Designing a minibinder against a bacterial DUF309 protein

The target is a bacterial DUF309 domain-containing protein.

Target sequence: MADYDPRYLAGVRLFNEEAFFEAHEVWEGLWLETSGEAKRFYQGLIQAAVCLLHLSNRNYRGAARLYHSARQYMQAYGRHYLGLDIEEFWRKMEATCRPYLESKQPPAEEPAVYPQISLHPEPVSWPAPETFLPGEEES

Starting binder: LLEYYLRGRRIARAMHRAGYDPNNPRHRRLKRKVKRYIRRMRAAIAAGENVTQEDKDRLEMLESDYEAVFGNYDDLNDDSDDD

The predicted pose of the binder on its target:
Amino acid sequence: MADYDPRYLAGVRLFNEEAFFEAHEVWEGLWLETSGEAKRFYQGLIQAAVCLLHLSNRNYRGAARLYHSARQYMQAYGRHYLGLDIEEFWRKMEATCRPYLESKQPPAEEPAVYPQISLHPEPVSWPAPETFLPGEEES
Amino acid sequence: LLEYYLRGRRIARAMHRAGYDPNNPRHRRLKRKVKRYIRRMRAAIAAGENVTQEDKDRLEMLESDYEAVFGNYDDLNDDSDDD
Repeated sequence: MADYDPRYLAGVRLFNEEAFFEAHEVWEGLWLETSGEAKRFYQGLIQAAVCLLHLSNRNYRGAARLYHSARQYMQAYGRHYLGLDIEEFWRKMEATCRPYLESKQPPAEEPAVYPQISLHPEPVSWPAPETFLPGEEES
Repeated sequence: LLEYYLRGRRIARAMHRAGYDPNNPRHRRLKRKVKRYIRRMRAAIAAGENVTQEDKDRLEMLESDYEAVFGNYDDLNDDSDDD
């Protein structure tokens, strides 16, 4: 049975739903409480999510800065870490981001495909992401 | 350093939920507050010999939050401020 932190899984689910701000919020909470080896891996994932958020908002300079920072943090973990194929993940990130970050005339349309995260081994179940989001609506 | 990060993060998250409106003077004041926390963290990190990687990571995270919420990374690198 795969033994993933529930907040890691909630962030993955949010990421796959293209809710990138929410994904980074959940992972940031996890990151703040992590003091071990995984801390910089979570930092990389958080920045990858914010990279894609910036891309979706047409902030290509912000997306590029976070793309490179996130990739640098995650490279230290080799190919596989916490169920993620890091090489596959970055191939997908590059495919999505490169037309916008390396072009003088980026496409006007949002990317057709955003990266999806699959974990191996697969989790037995996925938590409801709302459990780990700050739930405050209003002042 | 941790205190600046936590204060800045709290403001940025509240502004994301409310929707930052650059025409709202209260929103602009909150943006300047977060910018000031970031600049203080940058200065402390540049000056300090006891700076940890966690301190640097927190700064990177707050800068990322700022850019995501307020959409203007360039003014973090610009010394011009509404003093």

All structures and binding effects here are computational predictions, with no experimental measurements behind them.

What does H16V/D65R/E67Q do to the starting binder? Its His16 rests on target Phe21, Asp65 hydrogen-bonds to target His24 near the like-charged Glu28, and Glu67 engages target His54, Asn59 and Arg65. Predicted binding is about the same, so the start is kept. Val16 still meets Phe21, and the binder's new Arg65 forms salt bridges with Glu25 and Glu28. Gln67 retains only His54, while binder Glu60 and Glu63 pair with target Arg65. Gains and losses may cancel.

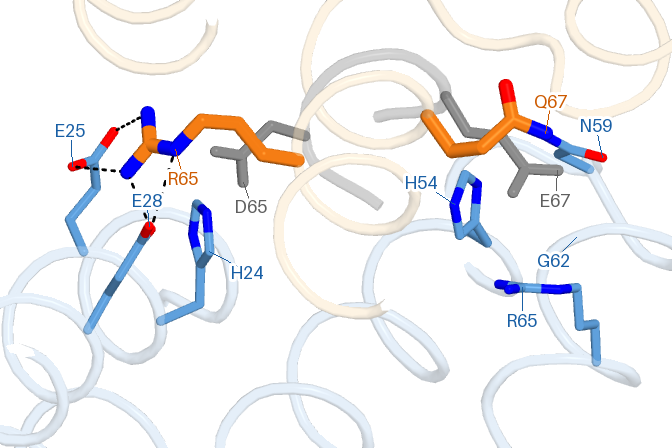
E67Q and D65R near target Glu25, Glu28, His54 and Arg65, with old side chains gray, new ones orange and target residues blue. In every panel, a dashed line is a polar contact in that particular model; the description keeps to bonds found in a majority of the models.

How about R58K, where the binder's arginine only grazes target Trp31? The change is predicted to boost binding, giving the best design so far. Lys58 lies against Trp31, perhaps fitting the ring better, though other contacts shift too: binder His16 gains a hydrogen bond to target Glu22.

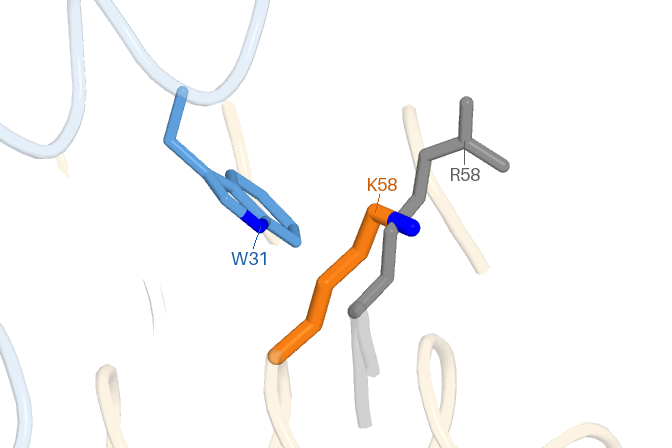
R58K beside target Trp31.

What happens with H16F, given that this histidine touches target Phe21 as well as Glu22? Predicted binding diminishes, and the mutant is dropped. Phe16 reaches Phe21 and Leu53 but cannot hydrogen-bond to Glu22, and binder Ala68 leaves Phe21. The added hydrophobic contact may not repay those losses.

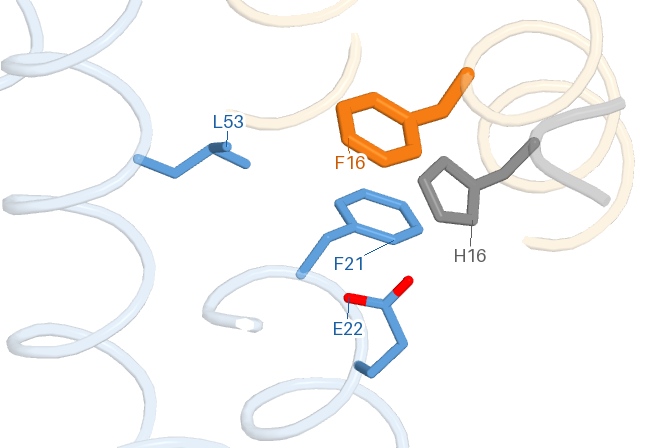
H16F with target Phe21, Glu22 and Leu53.

And H16R/K56I/K58L? Binder His16 contacts target Phe21 and Glu22, Lys56 has no steady partner, and Lys58 lies on target Trp31. This mutant is predicted to diminish binding and is set aside. Arg16 keeps only Phe21, Ile56 finds no partner, and Leu58 stays on Trp31. The lost Glu22 bond may matter, as may a lost salt bridge from binder Glu54 to target Lys39.

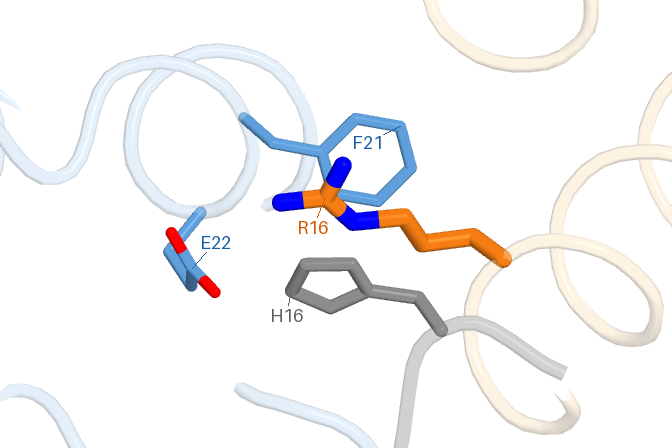
H16R near target Phe21 and Glu22.

What comes of L6R/H16F/S64I? Binder Leu6 brushes target Leu32, His16 again meets Phe21 and Glu22, and Ser64 hydrogen-bonds to target His54. Together the changes are predicted to boost binding, and all are carried forward. Arg6 has no steady contact, Phe16 sits on Phe21, and Ile64 nestles against target Gln47, Val50 and Leu66. Since H16F alone fared worse, isoleucine covering this largely hydrophobic patch is a plausible explanation, though it is not isolated.

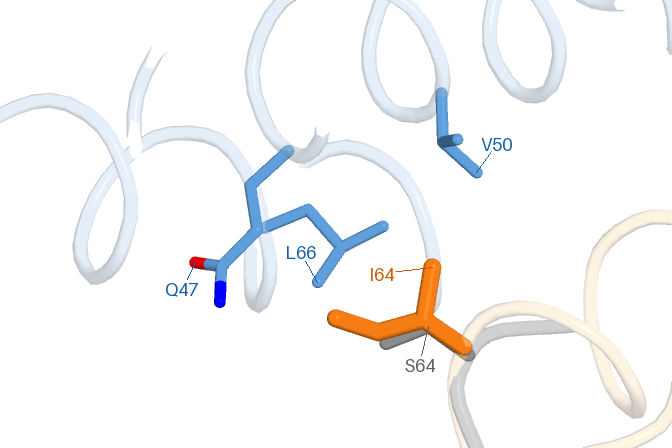
S64I with target Gln47, Val50 and Leu66, the old binder overlaid on the new pose.

How does F16L fare, putting leucine where the binder's ring meets target Phe21? Binding is predicted to diminish, so Phe16 stays. Leu16 still touches Phe21, but binder Arg13 no longer packs against target Glu25. An aromatic partner may suit Phe21 better in this setting.

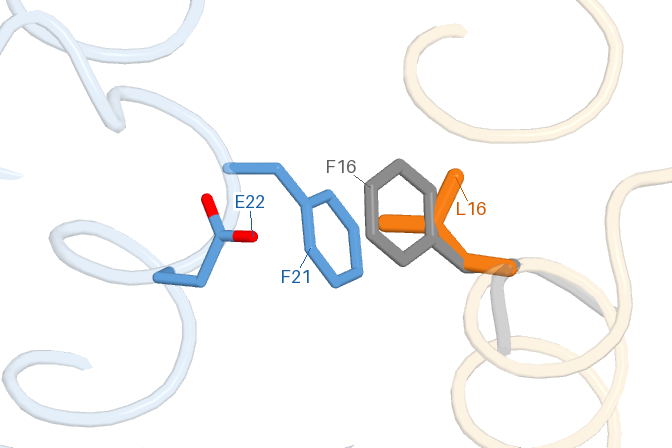
F16L near target Phe21 and Glu22.

What about N50E/K58L/I64F? Binder Asn50 has no steady partner, Lys58 now only skims target Trp31 and Leu32, and Ile64 covers target Gln47, Val50 and Leu66. Predicted binding diminishes sharply, and nothing is kept. Glu50 finds no partner, Leu58 meets Trp31, and Phe64 loses Val50, while binder Glu60 loses its bond to Gln47. The ring may be too bulky here, but the other changes could share the blame.

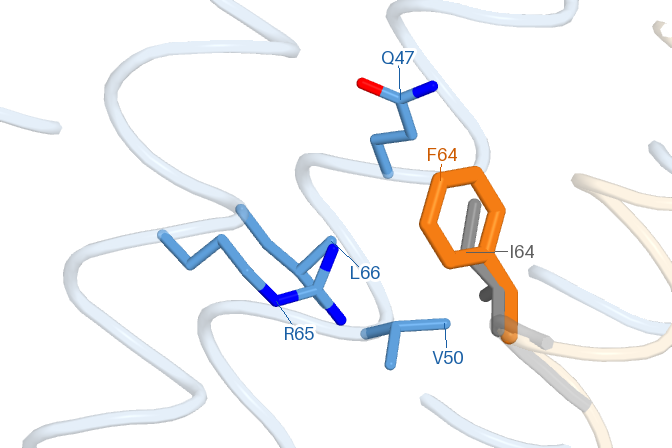
I64F among target Gln47, Val50 and Leu66.

Where does A68Y/G71Q/Y73E lead? Binder Ala68 touches target Phe21, Gly71 grazes target Asn59, and binder Tyr73 leans on target Arg65. The mutant is predicted to diminish binding and is discarded. Tyr68 spreads over Phe21, Leu53 and His54, while Gln71 and Glu73 make no steady contact. Binder Glu67 loses His54 and Asn59, which suggests that the large tyrosine crowds its neighbor.

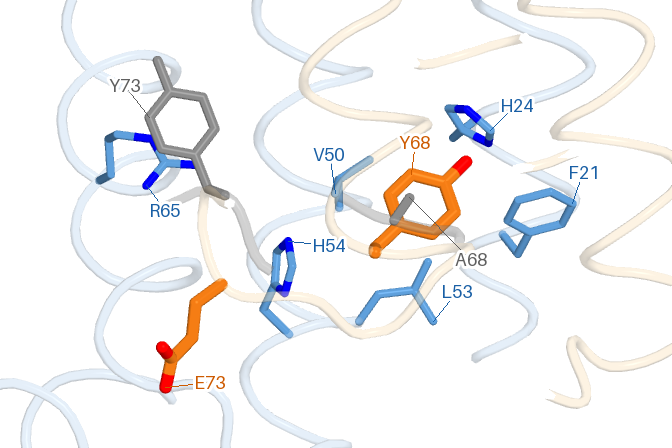
A68Y and Y73E near target Phe21, Leu53, His54 and Arg65.

What is the effect of Y5W/R13F/K58R? Binder Tyr5 hydrogen-bonds to target Glu28 and touches Leu32, Arg13 forms a salt bridge with target Glu25, and Lys58 skims Trp31 and Leu32. Predicted binding diminishes, so the best design so far stands. Trp5 contacts Trp31 and Leu32, Phe13 contacts Phe21, His24 and Glu25, and Arg58 scarcely reaches Trp31. Extra packing may be a poor exchange for polar bonds to these glutamates.

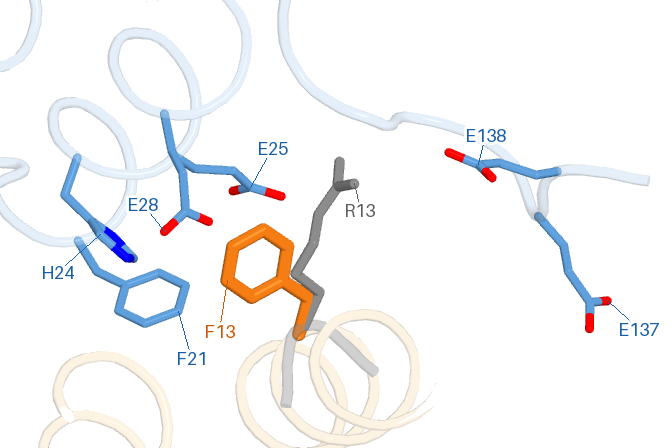
R13F near target Phe21, His24 and Glu25.

Does I64L matter, rearranging the binder side chain that covers target Gln47, Val50 and Leu66? Predicted binding hardly moves, and Ile64 is retained. Leu64 trades Val50 for Ile46, while binder Ala68 picks up Val50. The patch seems to accept either branched hydrophobic shape.

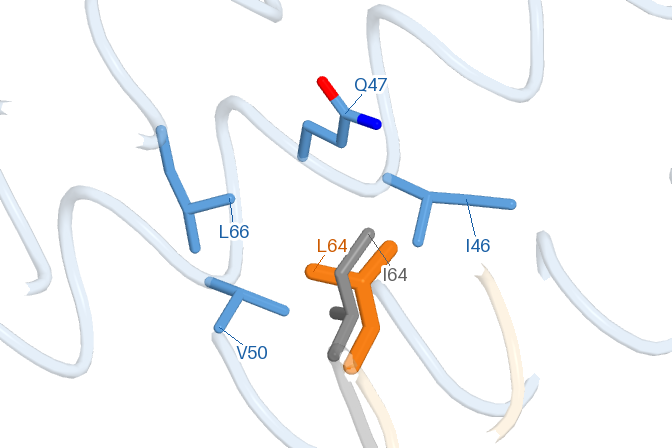
I64L among target Ile46, Gln47, Val50 and Leu66.

How does K58R/A68S/Y73M compare? Binder Lys58 skims target Trp31 and Leu32, Ala68 touches target Phe21, and binder Tyr73 rests on target Arg65. Binding is predicted to stay about level, and the changes are not adopted. Ser68 keeps Phe21, while Arg58 and Met73 only brush Trp31 and Arg65, respectively. Serine may simply be small enough to stand in for alanine.

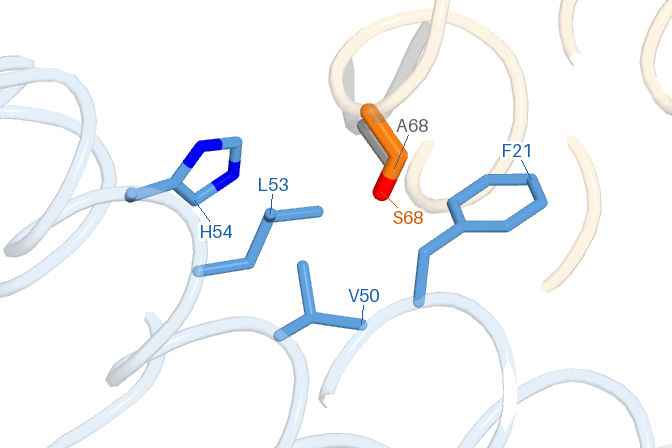
A68S near target Phe21, Val50, Leu53 and His54.

What follows from L1S/D57S/Y73R? Binder Leu1 has no steady contact, Asp57 pairs with target Arg40 and touches Gln43, and binder Tyr73 rests on target Arg65. A boost in binding is predicted, making this the best design so far. Ser1 remains free, Ser57 and Lys58 settle on target Trp31, and Arg73 lies against Arg65 despite their like charges. Closer packing on Trp31 may help, but no single change can be credited.

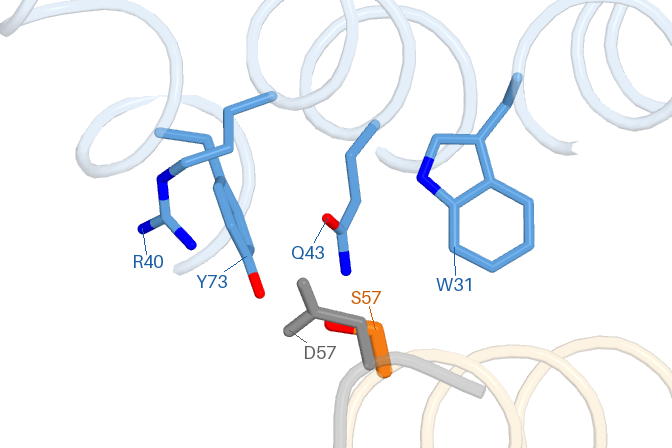
D57S near target Trp31, Arg40 and Gln43.

What if Y5R replaces the binder tyrosine that bonds to target Glu28 and touches Leu32? It is predicted to diminish binding greatly, so Tyr5 stays. Arg5 forms a salt bridge with Glu28 and still touches Leu32, so the contacts do not explain the drop. Complementary charge alone is evidently no guarantee.

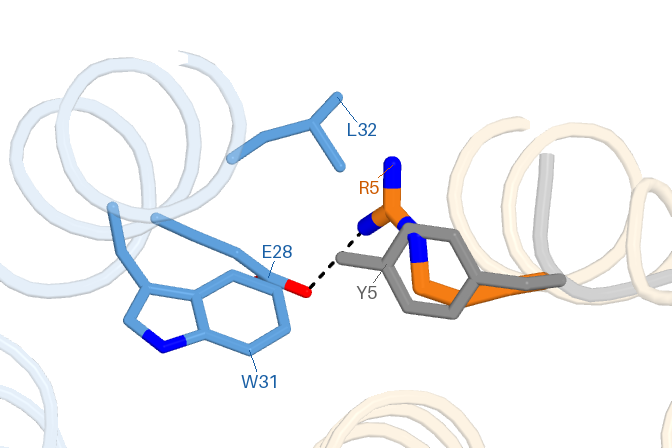
Y5R near target Glu28, Trp31 and Leu32.

And E67I, at the binder glutamate that engages target His54, Asn59 and Arg65? Predicted binding diminishes steeply, and the change is rejected. Ile67 packs on His54 and bonds to it through the backbone, but loses Asn59 and Arg65. This site probably wants an acidic partner. The earlier Gln67 mutant lost the same bonds without a net cost, but there other binder glutamates paired with target Arg65.

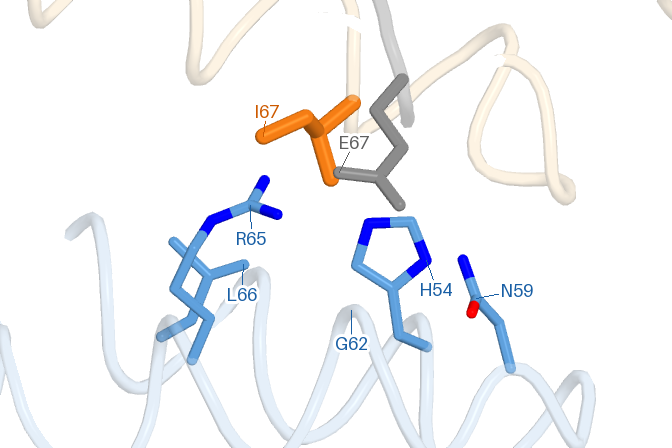
E67I near target His54, Asn59 and Arg65.

What does Y5F/E67K/A68F bring? Binder Tyr5 contacts target Glu28 and Leu32, Glu67 holds target His54, Asn59 and Arg65, and Ala68 touches target Phe21. The mutant is predicted to diminish binding severely and is dropped. Its placement is too uncertain to assign contacts. Losing the tyrosine hydroxyl, putting a positive charge near Arg65 and adding bulk at position 68 could each contribute.

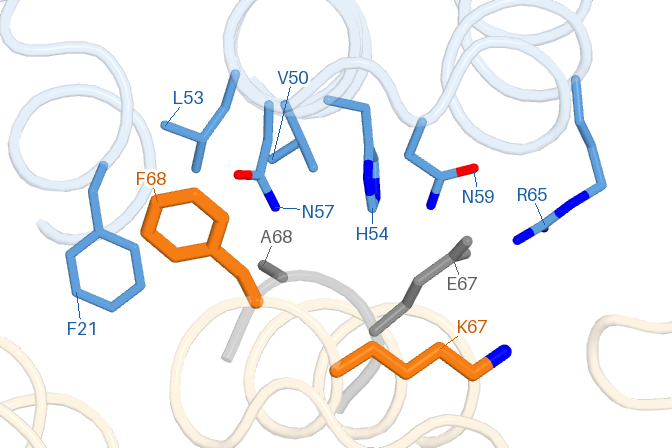
A68F and E67K near target Phe21, His54, Asn59 and Arg65.

How about S57H/E67N/R73W? Binder Ser57 sits on target Trp31, Glu67 has the same partners, and Arg73 lies along target Arg65. Predicted binding is greatly diminished, and none of the changes is kept. His57 retains Trp31 and bonds to target Arg40, and Trp73 rests on Arg65, but Asn67 merely grazes His54. Losing the glutamate's network is a likely cause, consistent with E67I.

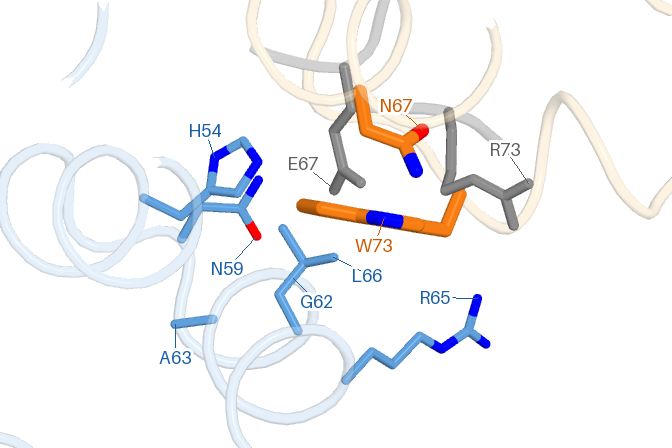
E67N and R73W near target His54, Asn59 and Arg65.

What happens with M61Q/I64L/R73E? Binder Met61 packs among target Glu28, Trp31, Gln43 and Ile46, Ile64 covers target Gln47, Val50 and Leu66, and Arg73 lies along target Arg65. Binding is predicted to diminish sharply, with no reliable placement on the target, and the mutant is discarded. I64L alone was tolerated earlier, so suspicion falls on the polar glutamine replacing a well-packed methionine, the charge reversal at position 73, or both.

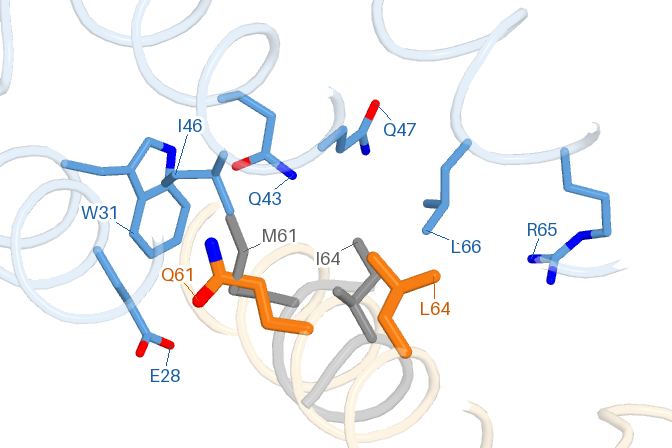
M61Q and I64L near target Trp31, Gln43, Ile46 and Leu66.

The best design overall carries L1S/L6R/H16F/D57S/R58K/S64I/Y73R. It is predicted to bind far better than the start, with a confidently modelled interface.

Final binder: SLEYYRRGRRIARAMFRAGYDPNNPRHRRLKRKVKRYIRRMRAAIAAGENVTQEDKSKLEMLEIDYEAVFGNRDDLNDDSDDD

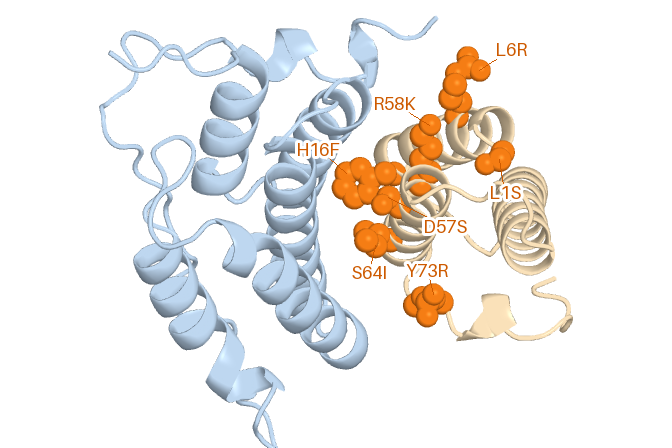
The final complex, with the target pale blue, the binder pale orange and the side chains that differ from the start as orange spheres.

What, then, does this target want? The predictions favor hydrophobic packing through the binder's third helix: Met61 against target Trp31 and Ile46, isoleucine or leucine at 64 against Gln47 and Leu66, and a small residue at 68 beside Phe21. Binder Ser57 and Lys58 add contact with Trp31. Phe16 suits Phe21 better than leucine does, although it did not improve on histidine by itself.

Around this core, the predictions favor keeping the polar partners: binder Tyr5, Arg9, Arg13 and Arg17 facing target Glu25 and Glu28, and binder Glu67 meeting target His54, Asn59 and Arg65. They argue against arginine at 5 and against giving up Glu67 with no acid to take its place. More tentatively, since these came only in combination, they disfavor aromatic rings at 13, 64 or 68 and glutamine at 61.